Q: The target is a glycosyltransferase family 2 protein from Enterobacteriaceae, possibly a single domain of it.

Target sequence: MSETSLVSVYITTRNRPDMLDRALASLTKQTFRNFEVLICNDNSEAKYLSYYTNVIEKYNNSFNGLVYIVNENTMGACYSRNILIHQAKGEFVTGLDDDDYFFRKDLNFLFHLVS

Starting nanobody, numbered sequentially: QVQLQESGGGLEQPGGSLRLSCATSGVIDNIKMLGWYRQAPGKQRELVATFLGSRIRIYADFVEGRFTISRDNAKNTVYLQMNGLRPEDTAVYYCHAKIENYELGLEDHYWGQGTQVTVSS

Every structure and every verdict on binding here comes from computed predictions of the interface, not from measurement.

What happens with G53R and R55H, both in the binder's CDR2?

A: Predicted affinity rises. Gly53 had no steady contact, whereas Arg53 forms a salt bridge with the target's helical Glu57 and lies against its Asn60. Arg55 only grazed the target, but His55 hydrogen bonds to the Asn60 and Asn61 loop, and the binder's Ser54 now bonds to Asn60 too. Charge pairing and a closer polar fit probably both help, though their shares are unknown. This candidate becomes the template, the design that further edits are made on and compared with.

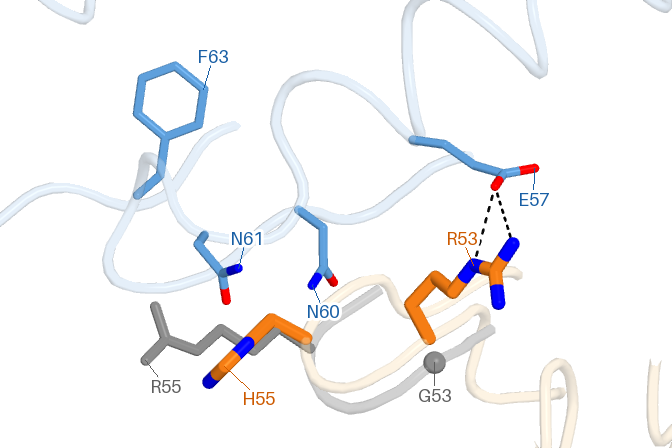
G53R and R55H beside the target's Glu57, Asn60 and Asn61, with old side chains gray, new ones orange and target residues blue. Throughout, dashed lines are the polar contacts of just the one model drawn; the discussion ignores those that don't recur across predictions.

Q: How does S54N fare, in the same loop?

A: It comes out behind in the prediction. Ser54 hydrogen bonded to the target's Asn60, but the new asparagine makes no steady contact, and the binder's His55 loses its backbone bond to Asn60. The amide is polar too, yet apparently unsettles this turn. The template keeps serine.

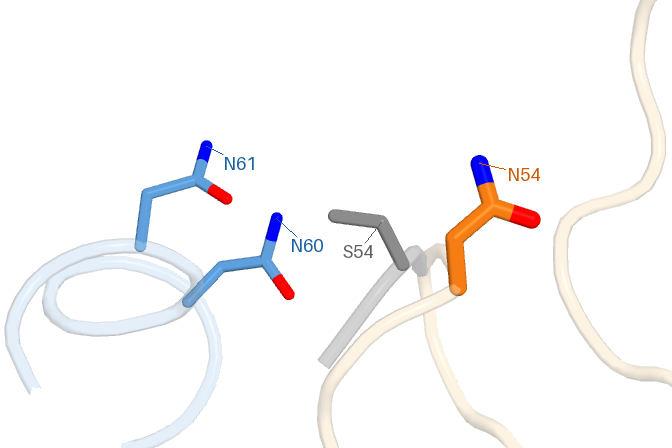
S54N near the target's Asn60 and Asn61.

Q: What about K32Y in CDR1, together with I56Q, I58S and Y59H in CDR2?

A: The candidate is far inferior by the score, with no reliable pose. In the template, Lys32 pairs with the target's Glu57, Ile56 nestles among its Ile56, Asn60 and Leu66, Ile58 rests on its Tyr68, and Tyr59 on its Val67, Ile69 and Gln87. Removing a charge while making these packing residues more polar plausibly costs too much, but no single edit can be blamed.

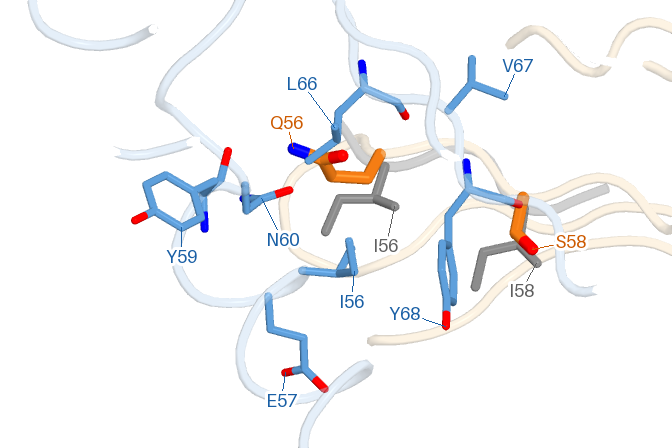
I56Q and I58S overlaid on the template's pose, near the target's Ile56, Leu66 and Tyr68.

Q: And K32R with H55R?

A: Predicted affinity is about level. Arg32 keeps the salt bridge to the target's Glu57 and adds a hydrogen bond to its Asn54. Arg55 keeps the backbone bond to Asn60, but trades histidine's packing there and its Asn61 bond for a bond to the target's Phe63 backbone. Gains and losses may cancel, and neither edit is kept.

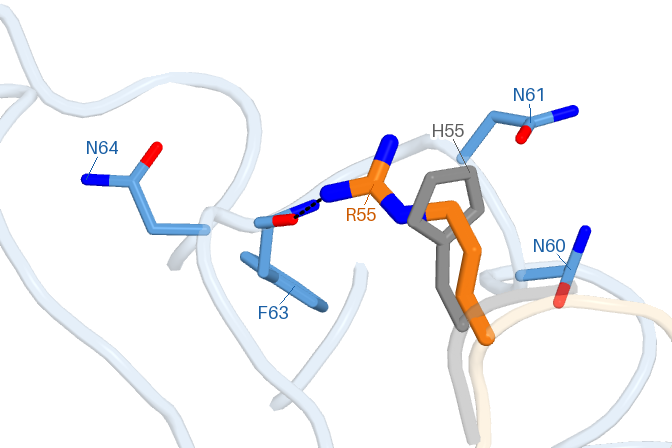
H55R beside the target's Asn60, Asn61 and Phe63.

Q: What do R53Q and R57V do?

A: The modelled interface deteriorates sharply, and the binder cannot be placed with confidence. Glutamine lacks the charge that Arg53 offers the target's Glu57. The binder's Arg57 pairs its backbone with the target's Leu66 and Tyr68, like a strand joining a sheet. Valine could in principle do that too, so its role is unclear. Both arginines stay.

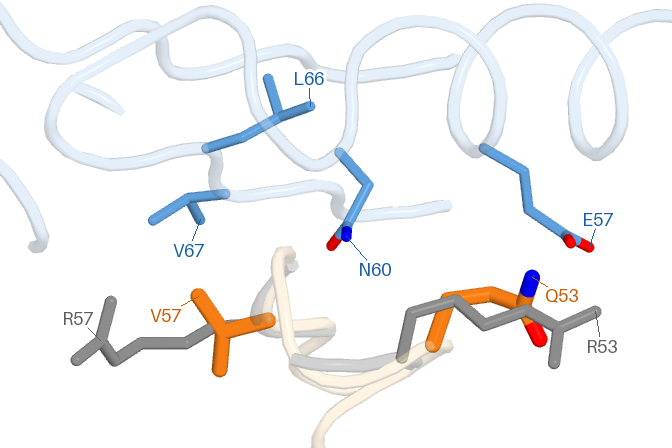
R53Q and R57V superposed on the template's pose, with the target's Glu57, Asn60 and Leu66.

Q: Suppose the edits are R53E and Y59H?

A: That pair underperforms badly in silico and yields no trustworthy pose. Glu53 would put a negative charge where arginine pairs with the target's Glu57, so repulsion is a likely contributor. His59 would also offer the target's Val67 and Ile69 a smaller, more polar ring. Both are dropped.

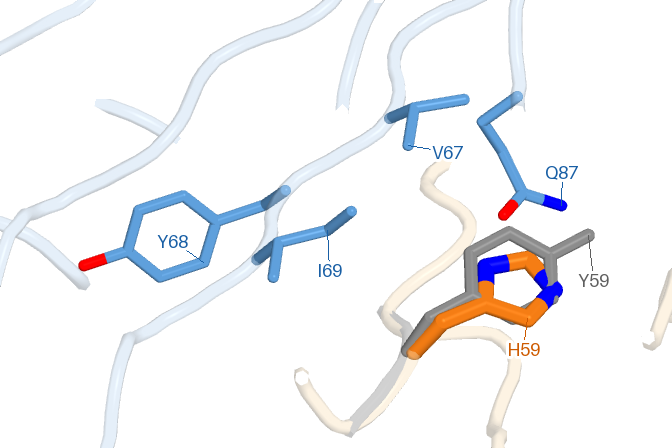
Y59H laid onto the template's pose, near the target's Val67, Ile69 and Gln87.

Q: How about R53G, I56L, R57N and Y59W together?

A: Predicted affinity falls steeply, and no dependable pose emerges. Gly53 forfeits the salt bridge, but the starting design docked with glycine there, so the other edits probably contribute. Leucine reshapes the packing at binder position 56, asparagine is less suited to a strand, and tryptophan may crowd the target's Val67 and Gln87. The template stands.

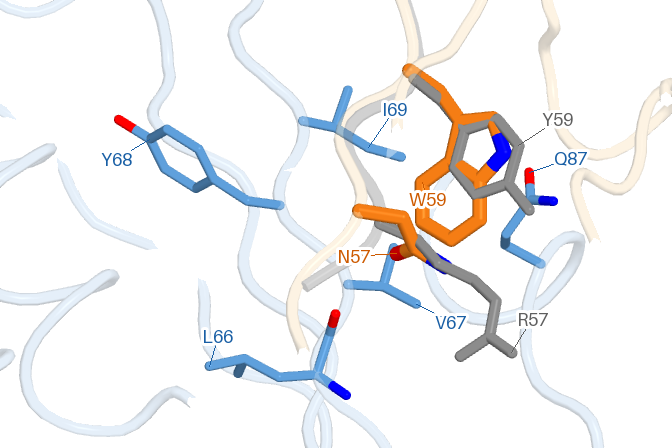
R57N and Y59W on the template's pose, along the target's Leu66 to Ile69 and Gln87.

Q: What comes of I56N with R57V?

A: It lands far behind in the prediction, without a credible docking position. Asn56 would bring a polar amide against the target's hydrophobic Ile56 and Leu66, a plausible penalty. Val57 again appears only alongside another edit, so its own effect remains unknown. Neither is retained.

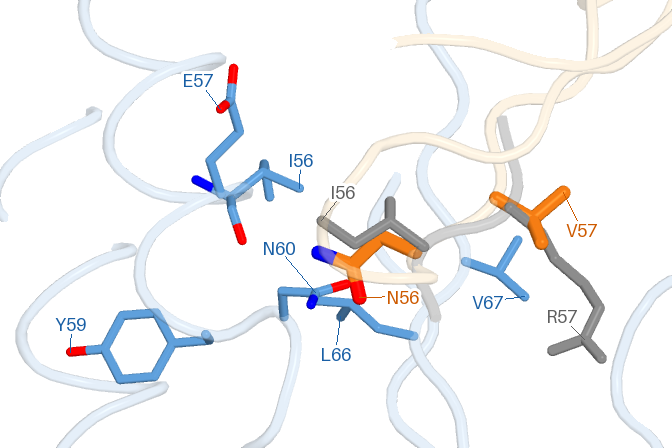
I56N and R57V overlaid on the template's pose, beside the target's Ile56, Asn60, Leu66 and Val67.

Q: And S54R with I56Y?

A: By the score this is much inferior, and the pose is uncertain. Tyrosine may be too bulky for the spot that the binder's Ile56 fills between the target's helix and strand, while arginine may disturb the bonds that Ser54 makes to the target's Asn60. The template is unchanged.

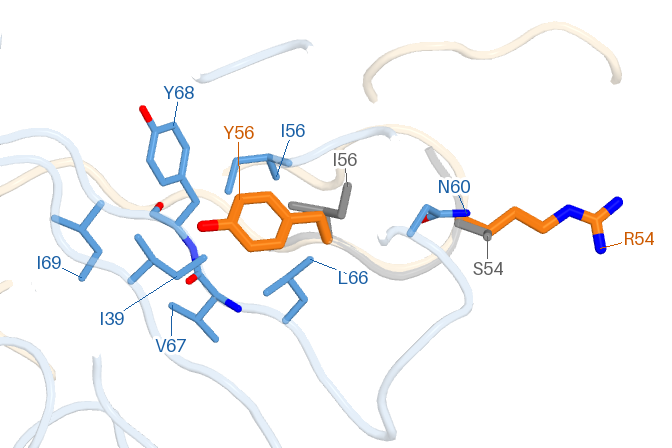
S54R and I56Y placed on the template's pose, near the target's Ile56, Asn60, Leu66 and Tyr68.

Q: What is the result of K32N, L52Y, R53Y and Y59W?

A: The candidate underperforms heavily in silico, with no convincing pose. In the template, Lys32, Leu52 and Arg53 all meet the target's Glu57. The edits remove both positive charges there and add large rings, including tryptophan along the strand. Lost charge pairing and crowding are both plausible, and all the edits are discarded.

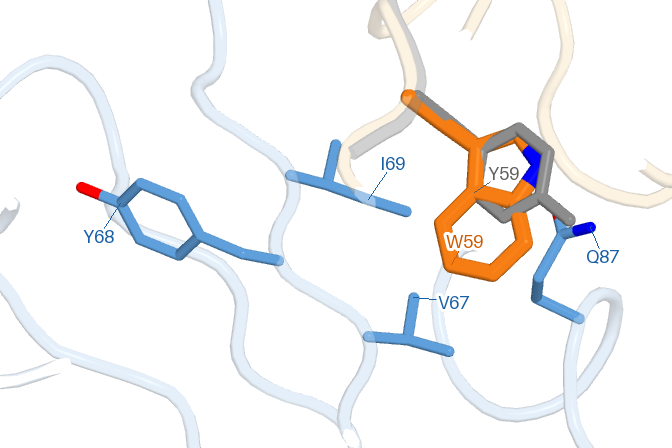
Y59W superposed on the template's pose, with the target's Val67, Ile69 and Gln87.

Q: How do I58L and Y59F fare?

A: Predicted affinity drops a long way, and no reliable pose is found. Leucine branches differently from the isoleucine resting on the target's Tyr68, and phenylalanine lacks only tyrosine's hydroxyl. The template's contacts do not explain so large a loss from such mild edits. Neither carries forward.

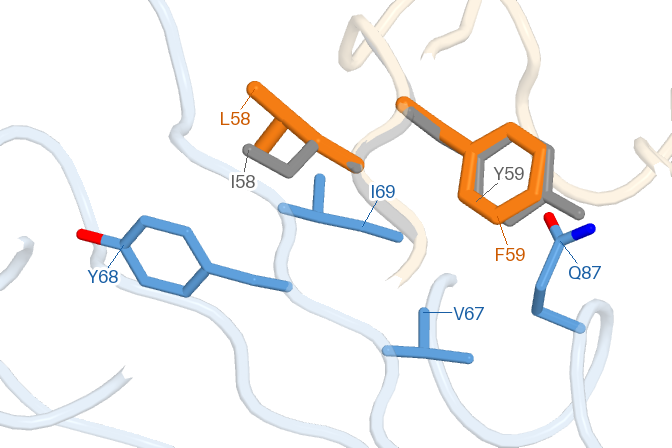
I58L and Y59F laid onto the template's pose, beside the target's Val67, Tyr68 and Ile69.

Q: What about I56V and Y59Q?

A: The modelled interface deteriorates. Val56 touches the same target residues as isoleucine, with less bulk. Gln59 keeps the backbone pairing with the target's Tyr68 and adds bonds to its Val70 and Gln87, but loses the packing on Val67 and Ile69. The binder's Arg57 also comes near the like-charged Lys89 of the target. The new bonds seem not to repay these costs, so the template stays.

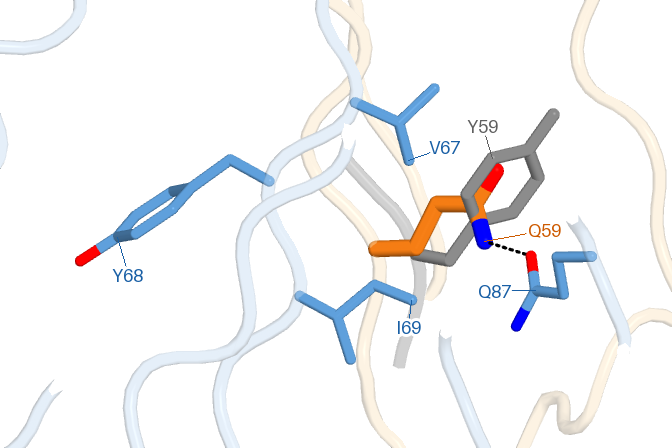
Y59Q beside the target's Val67, Tyr68, Ile69 and Gln87.

Q: What does S54E do alone?

A: It outperforms the template in silico. Glu54 hydrogen bonds to the target's Asn60 much as serine did, while the binder's Arg53 and Ile56 gain packing against the target's Glu57. The loop may sit more snugly, although the contacts at position 54 itself do not explain the gain. This becomes the template.

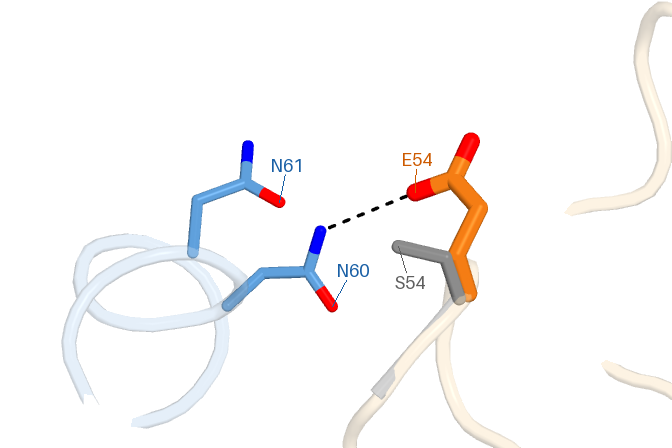
S54E near the target's Asn60 and Asn61.

Q: And I28T, in CDR1?

A: Predicted affinity is essentially unchanged. Neither isoleucine nor threonine makes steady contact with the target, which probably explains why the added polarity matters little. The template keeps Ile28.

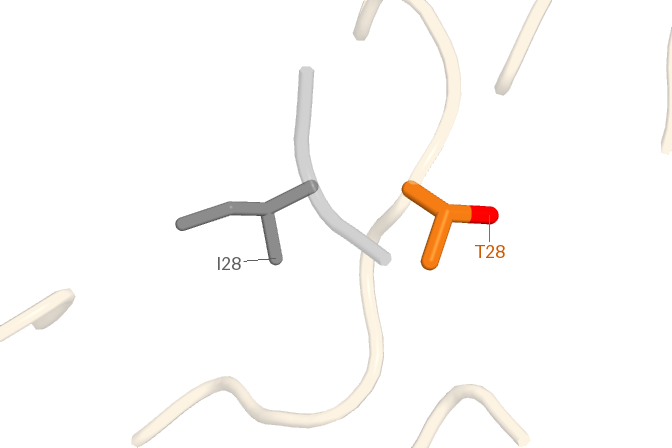
I28T with the old binder laid onto the new pose, and no target residue close enough to be drawn.

Q: How does Y59L compare?

A: The two are about even by the score. Leu59 preserves the packing on the target's Val67, Ile69 and Gln87 and the backbone pairing with its Tyr68, so an aromatic ring appears unnecessary. The binder's Glu54 and His55 lose hydrogen bonds to the target's Asn60 and Asn61 without evident net cost. Tyr59 stays.

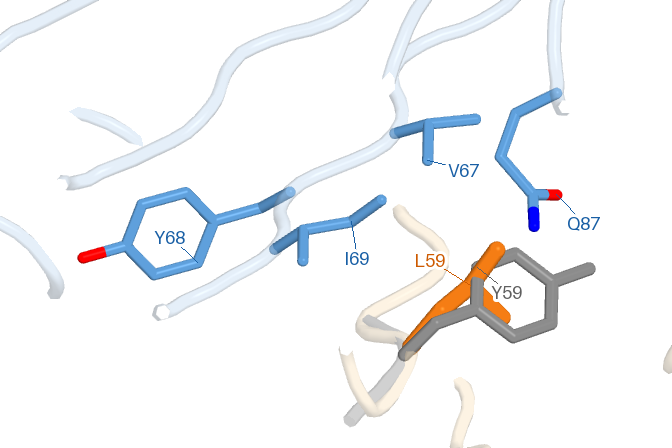
Y59L against the target's Val67, Tyr68, Ile69 and Gln87.

Q: What happens with K32R and M33F in CDR1, plus E100G and H109D in CDR3?

A: The modelled interface improves. Lys32 only skims the target's Glu57 in the current template, whereas Arg32 packs against it, forms a salt bridge and hydrogen bonds to the target's Asn54. Phe33 brushes the target's Thr53. Gly100 and Asp109, like their predecessors, make no steady contact, but the binder's Tyr102 now packs and bonds with that same Asn54, perhaps because CDR3 shifts. Arg32 brought no net gain when paired with H55R, so credit stays with the whole set, which enters the template.

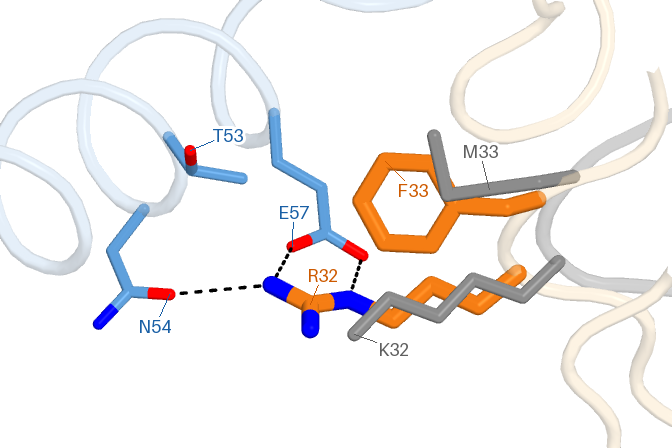
K32R and M33F beside the target's Thr53, Asn54 and Glu57.

Q: What about L52I, in CDR2?

A: Predicted affinity falls sharply. Leu52 lies against the target's Thr53 and Glu57, and isoleucine keeps only the Glu57 contact. The target's Asn54 also loses its hydrogen bond from Arg32 and its packing with Tyr102. Branching closer to the backbone may disturb how these neighbours meet the helix. Leucine remains.

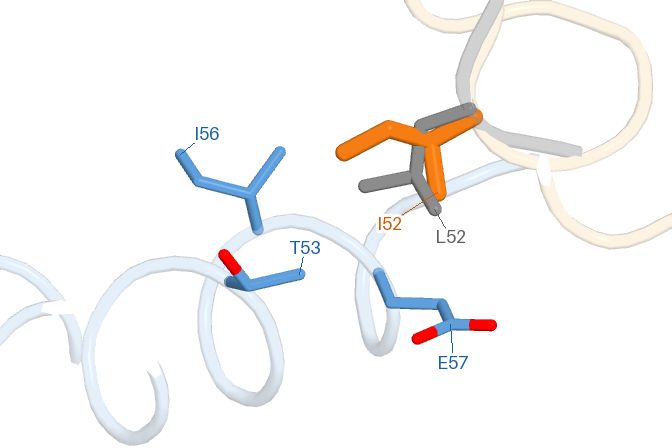
L52I near the target's Thr53, Ile56 and Glu57.

Q: And R32K with Y59N?

A: This candidate comes out behind in the prediction. Lys32 hardly reaches the target's Glu57, and both it and the binder's Tyr102 are left without contact to the target's Asn54. Asn59 keeps the backbone pairing with Tyr68 but gives up packing on the target's Val67 and Gln87. Either loss could be responsible, and the template holds.

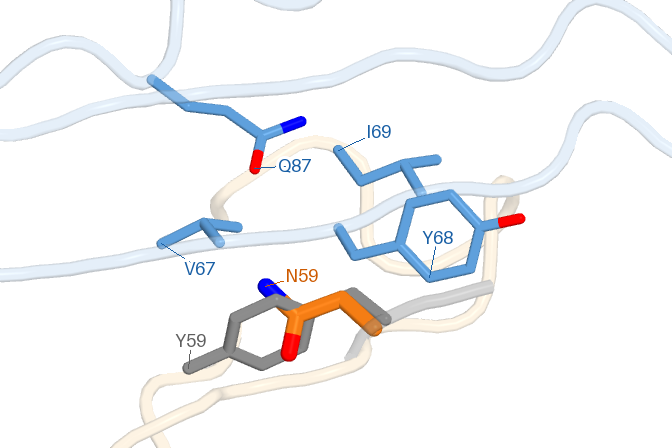
Y59N beside the target's Val67, Tyr68 and Gln87.

Q: How do R57Y and Y59M fare?

A: They roughly match the template in silico. Tyr57 retains the backbone pairing with the target's Leu66 and Tyr68 and adds packing on its Val67. Met59 shifts its packing to Ile69 and pairs with both Tyr68 and Val70, while the binder's Asp61 gains bonds to the target's Val70 and Tyr79. Leu52 loses touch with the target's Thr53. The extra contacts bring no net predicted benefit, so neither edit is kept.

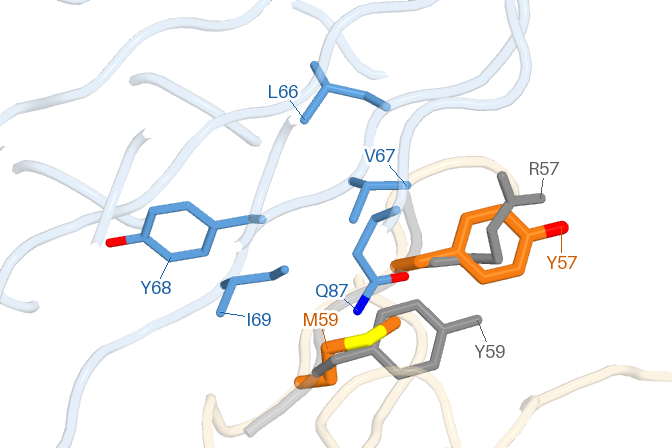
R57Y and Y59M along the target's Leu66 to Ile69, with Gln87.

Q: Which design is best overall?

A: The template carrying K32R, M33F, G53R, S54E, R55H, E100G and H109D. It is far superior to the start by the score, and its predicted interface is confident.

Final sequence: QVQLQESGGGLEQPGGSLRLSCATSGVIDNIRFLGWYRQAPGKQRELVATFLREHIRIYADFVEGRFTISRDNAKNTVYLQMNGLRPEDTAVYYCHAKIGNYELGLEDDYWGQGTQVTVSS

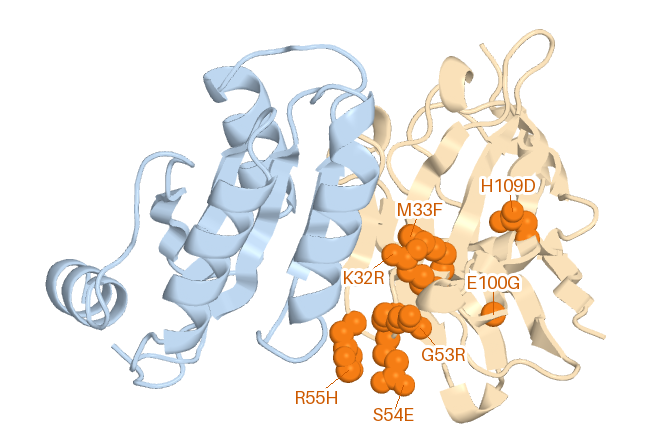
The whole final complex, with the target pale blue, the binder pale orange and side chains that differ from the start as orange spheres.

Q: What does this target want from a binder?

A: At the target's helix, the predictions favor positive side chains around Glu57, supplied by binder Arg32 and Arg53, with Leu52 packed alongside and Arg32 and Tyr102 reaching Asn54. At its Asn60 and Asn61 loop, they favor hydrogen bonding partners such as His55, with glutamate ahead of serine at position 54.

Along the target's strand, they favor backbone pairing from binder positions 57 and 59, flanked by Ile56 on the target's Ile56 and Leu66, and Ile58 on its Tyr68. Framework Asp61 extends the contact to the target's Asn71 and Glu72. Position 59 suits a side chain that can pack: tyrosine, leucine, or methionine when accompanied by Tyr57.

The predictions disfavor Ile52 and Asn54 in the binder, each tested alone. They also disfavor removing the positive charge at 53, replacing Ile56 or Ile58, and putting polar residues or tryptophan at 59, though that evidence comes only from combined edits.